A minibinder for this AMP-binding enzyme from Bradyrhizobium has to satisfy two kinds of chemistry at once. The site offers a strand whose backbone needs hydrogen-bond partners and, beside it, a hydrophobic surface bordered by charged side chains. One small fold, here 70 residues long, must line up with the first while covering the second.

The target sequence is: MLTTSPQVKQAAVIAARDPIRDEEVAAFIVSNDGADASRELAQDIFRFCRERLAAFKLPAWIAFVAELPLTSTNKIQKHVLLGADRDPQSHPGMIDLRQDKTNAIRQSN

The starting binder is: SNASRVARFRLNGGLNALAALIDVASEPIDLVMDPKTGEVTVHGDEDVDVDEVARRIEARFDEIVAEENQ

Computed backbone of the complex, before any changes:
């Protein structure tokens, strides 16, 4: 369960390749202490968003990173995170929430 | 892309800000939140009205915060 208040210290929200929809939303999160990075925390963040967002807006992919690969203008270097193919499954810490999102969409009706 | 457009603004960070970013995110927009300053950066292609995207994020964030305070 999420404690209150922000466990998110920094985030980047970008498009990632999806074999069905062409692209999906991926969130890359810098959290407090990194030690809390887990599938459970990703699912807690997903549920937090589920309570506030339409189901089709929910992130299909969440990864926890120690730092974001940013340029000096704060632009995300997507190739560092996703490789040349923009494949979210190429990121070793990526957490797949596609089934959770599909379930949420079905249940919101 | 090298031809990206940028808008910058501030939100007090945390999960409410993340939810607002996710809610407004769409192709080809990239969103970054800086925890030290609360700064949010919106990057889009040359055809994207990044200032309008920023306004939508701010509005969504304010709605989320207002709902939580009830």
């Amino acid at each position: 369960m999420l404690t209150t208040s922000p466990q998110v210290k920094q985030a980047a929200v970008i498009a990632a390749r999806d074999p069905i929809r062409d692209e999906e939303v991926a969130a890359f999160i810098v959290s407090n202490d990194g030690a809390d990075a887990s599938r459970e925390l990703a699912q807690d963040i997903f549920r937090f968003c589920r309570e506030r967002l339409a189901a089709f807006k929910l992130p299909a992919w969440i990864a926890f990173v120690a730092e974001l690969p940013l340029t000096s203008t704060n632009k995300i270097q997507k190739h560092v995170l996703l490789g040349a193919d923009r494949d979210p499954q190429s990121h070793p810490g990526m957490i797949d929430l596609r089934q959770d999102k599909t379930n949420a969409i079905r249940q919101s009706n | 892309s090298n031809a990206s457009r940028v808008a910058r603004f501030r939100l007090n960070g945390g999960l409410n800000a993340l939810a607002a970013l996710i809610d407004v995110a769409s192709e080809p927009i990239d969103l970054v939140m800086d925890p030290k300053t609360g700064e949010v950066t919106v990057h889009g292609d040359e055809d994207v009205d990044v200032d309008e995207v920023a306004r939508r994020i701010e509005a969504r964030f304010d709605e989320i915060v207002a709902e939580e305070n009830q």

All structures and outcomes here are computed, and no experiment backs what is said about binding. Each round is compared with the reference, the best design so far. Mutations are always in the binder.

Round 1 combines L18F and D23Q in the first helix, and the modelled interaction gets much weaker. L18 only brushes a hydrophobic patch on the target, whereas phenylalanine settles against A11, A27, I29, I45 and C49 there. Q23 still rests on target L53 but lacks the hydrogen bond that the D23 backbone makes to K57. Binder D30 also loses its packing against target I14 and K78. The ring may be pushing the binder out of position, though the two mutations cannot be separated.

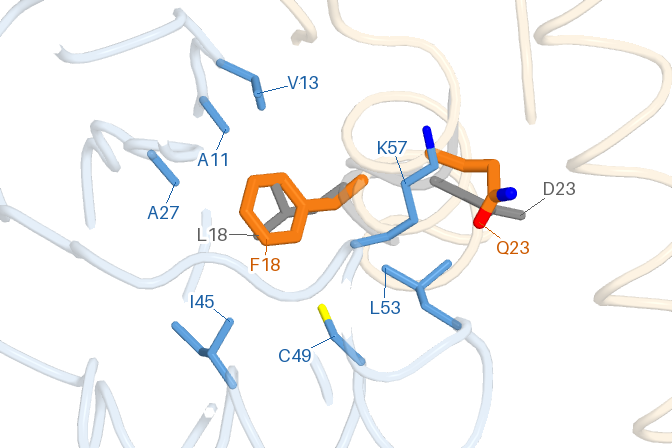
L18F and D23Q, with old side chains in gray, new ones in orange and target residues, including A11, I45, C49, L53 and K57, in blue. Each close-up shows one of several predicted models, with close polar atoms joined by dashes; the description keeps to bonds found in a majority of the models.

With N2F and R8E in round 2, the predicted interaction weakens sharply, and the binder can no longer be placed reliably. N2 has no lasting contact, and R8, on the first strand, only grazes target T73 and N74. Such light contacts do not explain a loss this large, whether it comes from the charge reversal or the added ring.

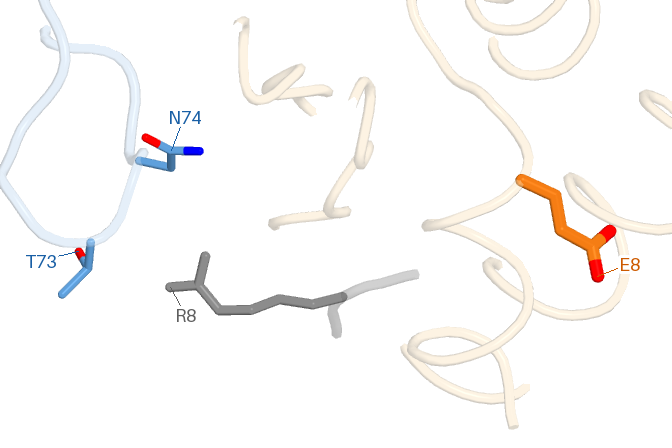
R8E, laid onto the earlier design's pose, beside target T73 and N74.

Round 3 tries R60Y in the second helix, which leaves the modelled interaction far weaker and the pose uncertain. Arginine donates a hydrogen bond to the backbone of target R52. A rigid tyrosine probably cannot reproduce the reach and geometry of that flexible, positively charged donor.

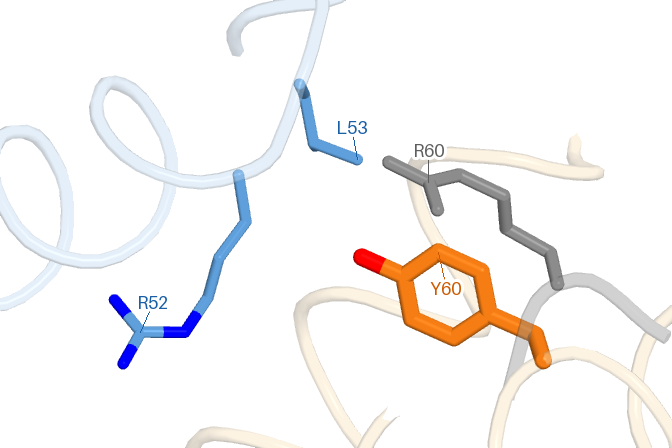
R60Y near target R52 and L53.

S1L and A25G follow in round 4, and the computed interaction gets weaker. Position 1 stays clear of the target either way. A25, in the loop after the first helix, lays its methyl group on target V13, and glycine gives that up. Binder D30 again loses its packing on I14 and K78. The missing methyl is the likelier cause, although it is not tested alone.

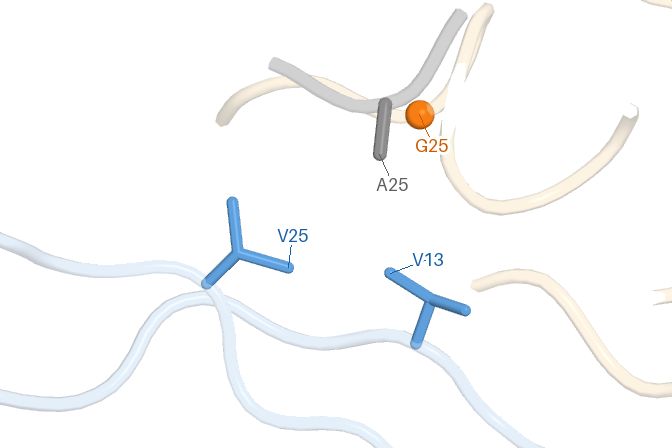
A25G beside target V13 and V25.

In round 5, A25I also weakens the modelled interaction. Isoleucine keeps the contact with target V13 and adds I14 and V25, yet binder D30 suffers the same losses. Taken with the glycine result, this suggests that alanine is about the right size to let the loop and the following strand sit properly.

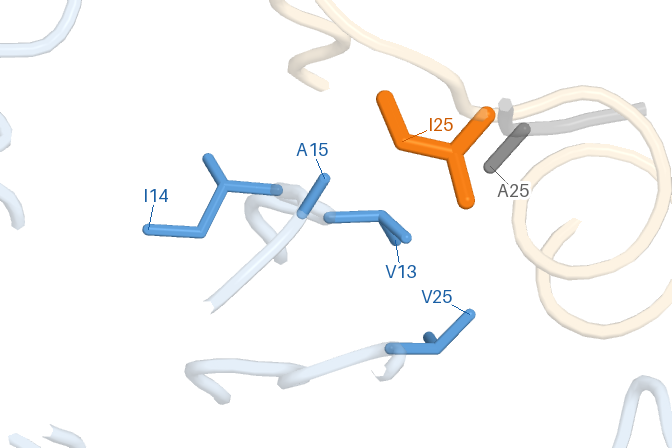
A25I among target V13, I14, A15 and V25.

Round 6 pairs N16P with M33F, and the predicted interaction gets stronger. Near the start of the first helix, where proline is easily accommodated, P16 lies against target F48, which asparagine hardly reaches. On the second strand, F33 keeps methionine's backbone hydrogen bond to target A11. Binder L18 and L31 gain packing on target I45 and V13 respectively, while P35 leaves Q10. A nonpolar ring suits the aromatic F48, but the credit belongs to the pair, and both mutations enter the reference.

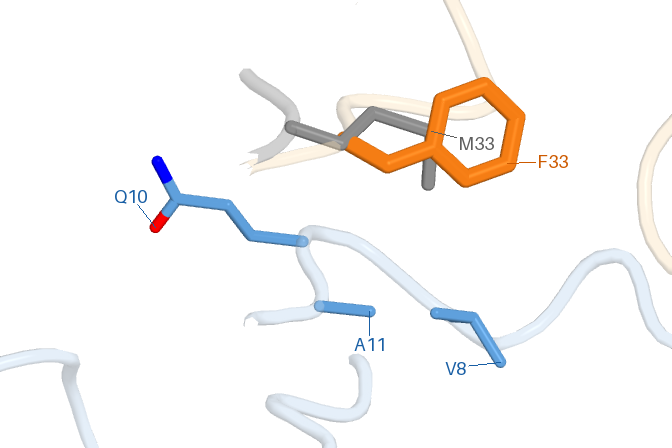
M33F beside target V8, Q10 and A11.

E27G, in round 7, strengthens the modelled interaction further. This loop glutamate forms a salt bridge with target R86 but also sits close to the negative charge of target E23. Glycine removes both effects and keeps the hydrogen bond from its backbone to E23. Nearby contacts shift, with binder I22 gaining target V25 and binder V32 losing Q10 and I76. Relief from repulsion, perhaps helped by a freer backbone, seems to outweigh the salt bridge. G27 is carried forward.

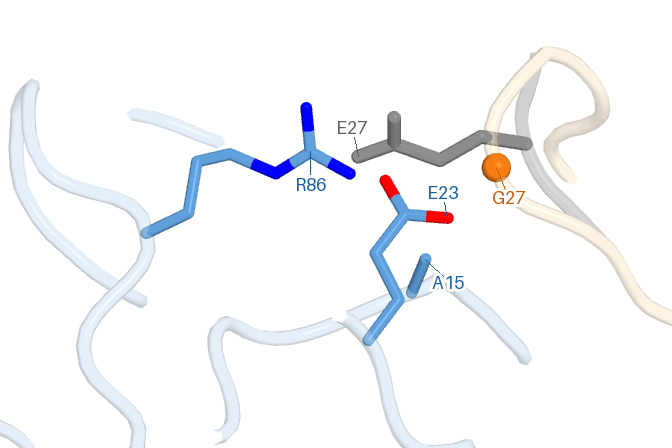
E27G with target A15, E23 and R86.

Round 8 introduces L31I and H43R, and the computed interaction becomes much weaker. On the second strand, I31 keeps the backbone pairing with target V13 but loses leucine's packing against it. On the third, R43 still touches target K75 and adds a hydrogen bond to the T73 backbone. Branching close to the backbone may fit poorly at 31, or arginine may be unwelcome beside a lysine. The result does not distinguish them.

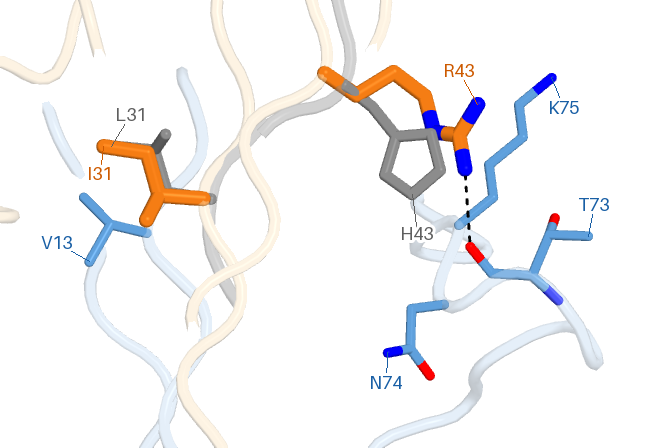
H43R and L31I with target V13, T73, N74 and K75.

For A19R and E67S in round 9, the modelled interaction is essentially unchanged. A19 simply rests on target F48. Arginine extends to C49 and L53, hydrogen-bonds to the F48 backbone and forms a salt bridge with E51, but also approaches the positive R52. S67 gains a hydrogen bond to that same target arginine. Meanwhile binder L15, L21 and I22 each lose a hydrophobic contact, which may cancel the gains. The reference stands.

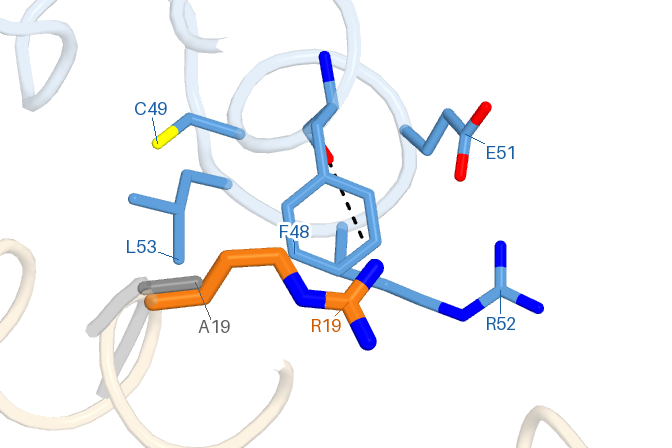
A19R with target F48, C49, E51, R52 and L53.

Round 10 brings P35A and G44V, and the predicted interaction grows stronger. P35, just past the second strand, packs on target V8 and K9, but proline has no amide hydrogen to donate. Alanine gives up V8, stays against K9 and forms a backbone hydrogen bond with it, extending the strand pairing. That is a plausible source of the gain, although V44, which makes no steady target contact, could help by stabilizing the third strand. Both join the reference.

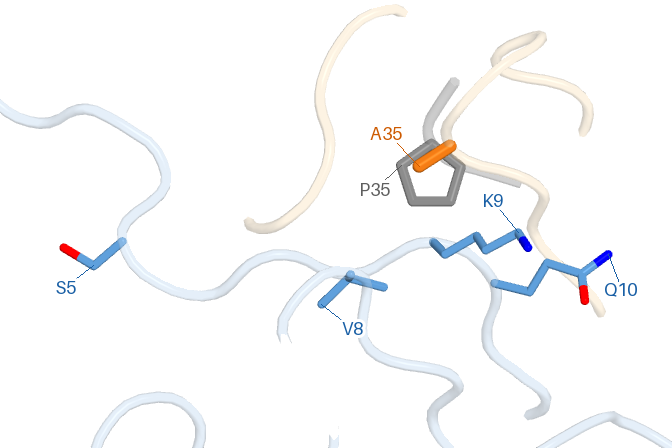
P35A beside target S5, V8, K9 and Q10.

L18V and E68Q leave the modelled interaction about level in round 11, so neither is kept. Leucine by now packs on target I29 and I45, while the shorter valine merely skims V8 and A11. Q68 lies on target F48 just as glutamate does. Apparently the patch need not be tightly filled, and the charge at 68 matters little.

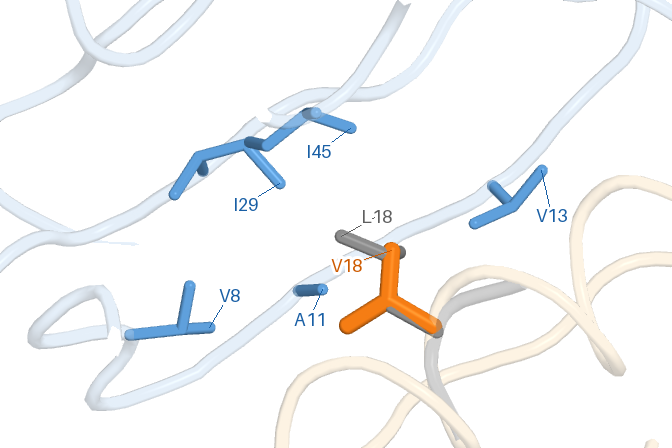
L18V facing target V8, A11, V13, I29 and I45.

In round 12, L31Y makes the computed interaction far weaker. Tyrosine preserves the backbone bond to target V13 and even packs against it, which leucine no longer does in this reference. However, binder L18, A25 and D30 lose their packing on target I45, V13 and I76 respectively, and new contacts elsewhere do not compensate. Since the isoleucine variant also fares poorly, leucine's particular shape may be what keeps helix and strand seated together.

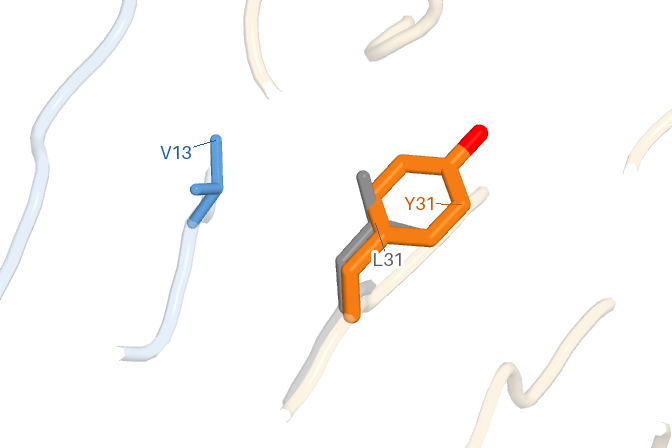
L31Y against target V13.

Round 13 tests F33V, and the modelled interaction weakens greatly. The backbone bond to target A11 survives, so the local contacts do not account for it. Farther away, binder R8 and G27 lose their hydrogen bonds to the target, and I22 comes off V13. A short, branched valine may give the binder's own packing less support than phenylalanine or methionine does.

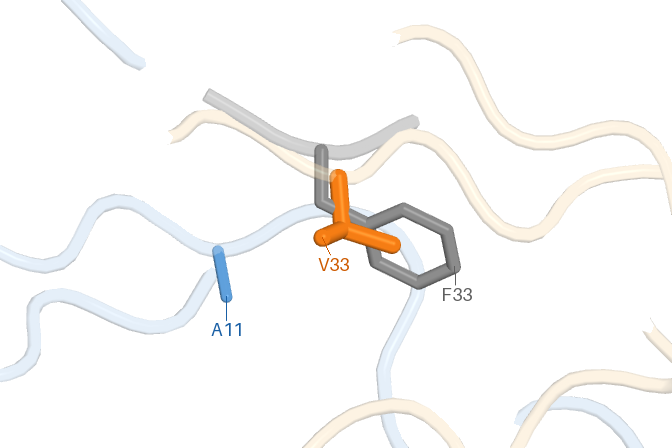
F33V beside target A11.

L18E and F33D together, in round 14, give a much weaker predicted interaction with no dependable pose. L18 faces target I29 and I45, and F33 sits on the strand paired with A11. Placing carboxylates in these nonpolar surroundings probably costs them their water without offering a partner, and either mutation could be enough.

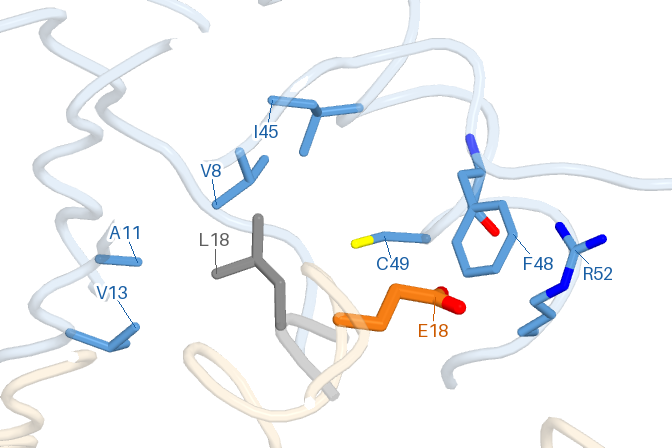
L18E, laid onto the earlier design's pose, among target V8, A11, V13, I45, F48 and C49.

Round 15 makes P16F and D34E, with no real change in the modelled interaction. Phenylalanine covers target F48 as proline does, suggesting that either nonpolar ring will serve. At the end of the second strand, the longer E34 packs on and hydrogen-bonds to target Q10, which aspartate scarcely reaches. An exposed polar contact like this competes with water and may be worth little. The reference is retained.

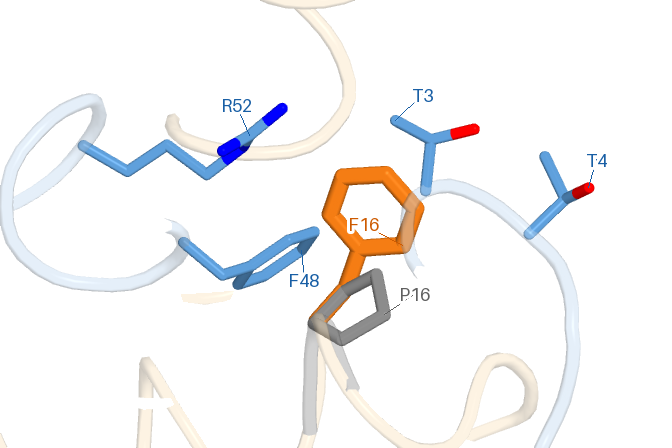
P16F near target T3, T4, F48 and R52.

F33M and V44G restore two starting residues in round 16, and the computed interaction holds steady. Methionine keeps the backbone bond to target A11 and also packs against it, while position 44 remains out of contact. Unless the two reversions offset each other, this points to N16P and P35A as the useful halves of their pairs. The reference keeps F33 and V44.

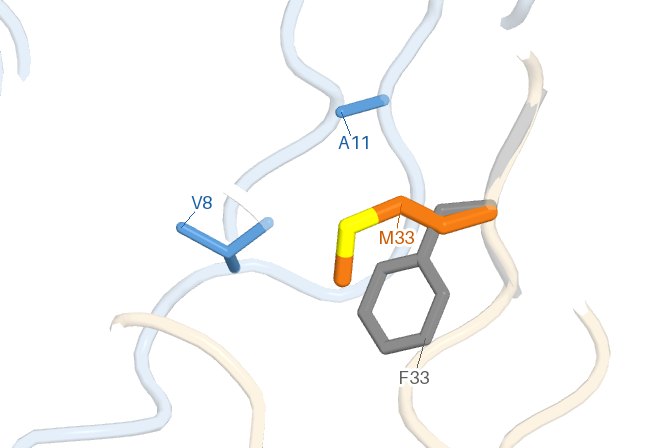
F33M beside target V8 and A11.

With L15M in round 17, the modelled interaction is much the same. Methionine retains leucine's packing on target I45 and F48 and loses only T4. The hydrophobic pair seems to be what counts, and either side chain can cover it. Leucine stays.

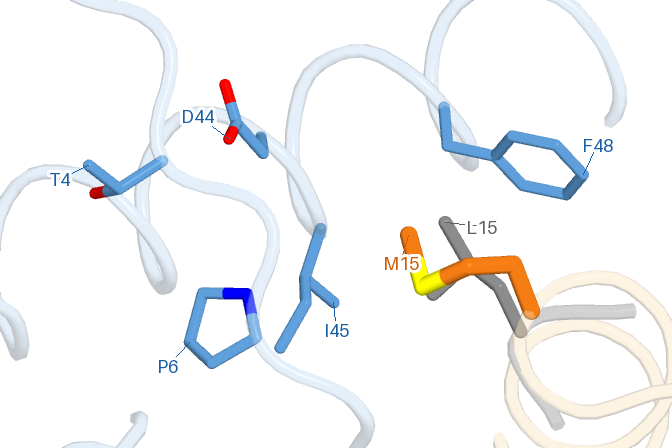
L15M with target T4, P6, D44, I45 and F48.

Round 18 applies G14P and R56Q, and the predicted interaction neither strengthens nor weakens appreciably. Proline, at the start of the first helix, just brushes target V8, where glycine has no steady contact. Glutamine, in the second helix, removes a positive charge near target K57, but that repulsion is apparently mild. Neither mutation is adopted.

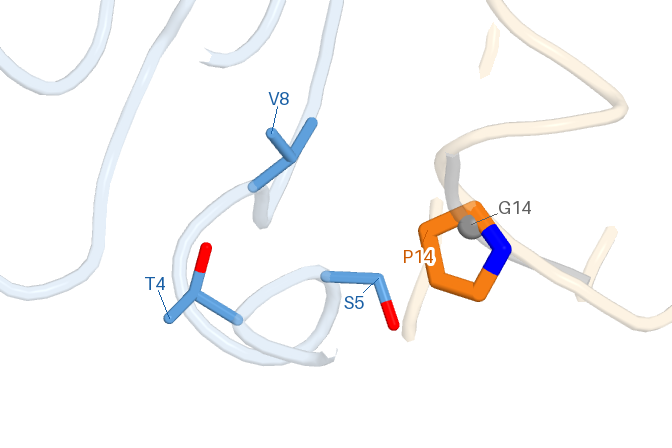
G14P near target T4, S5 and V8.

The best design is therefore the reference from round 10, carrying N16P, E27G, M33F, P35A and G44V. Its modelled interaction is much stronger than that of the starting binder, and its interface is predicted with confidence.

Its sequence is: SNASRVARFRLNGGLPALAALIDVASGPIDLVFDAKTGEVTVHVDEDVDVDEVARRIEARFDEIVAEENQ

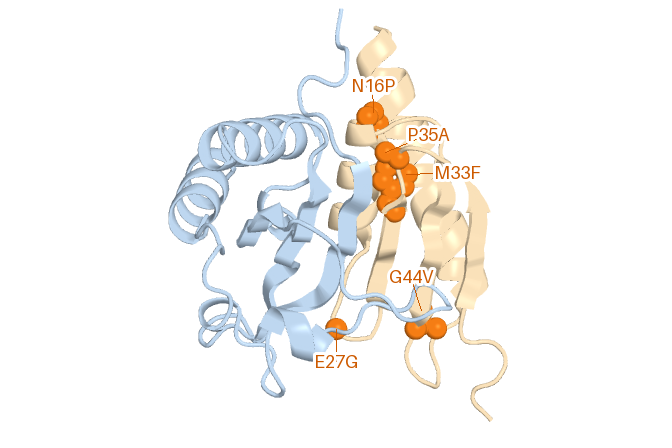
The final complex, with the target in pale blue, the binder in pale orange and side chains that differ from the start as orange spheres.

For this target, the predictions favor a binder that pairs its backbone at 31, 33 and 35 with target V13, A11 and K9. That calls for leucine at 31, a long hydrophobic side chain such as phenylalanine or methionine at 33, and an amide hydrogen at 35. Alongside, the first helix should offer nonpolar groups: leucine or methionine at 15 and a ring at 16 for target F48, a modest aliphatic residue at 18, and L21 and I22 over target V13.

Around the rim, the predictions favor alanine at 25, glycine at 27 beside target E23, and arginine at 60 for the R52 backbone. The salt bridge from binder D30 to target K78 persists in the best design, though it is never tested directly. The choices to avoid are isoleucine at 25, tyrosine at 31 or 60, valine at 33 and probably acids in the hydrophobic centre. Extra contacts from a larger side chain bring no predicted benefit when its neighbours lose theirs.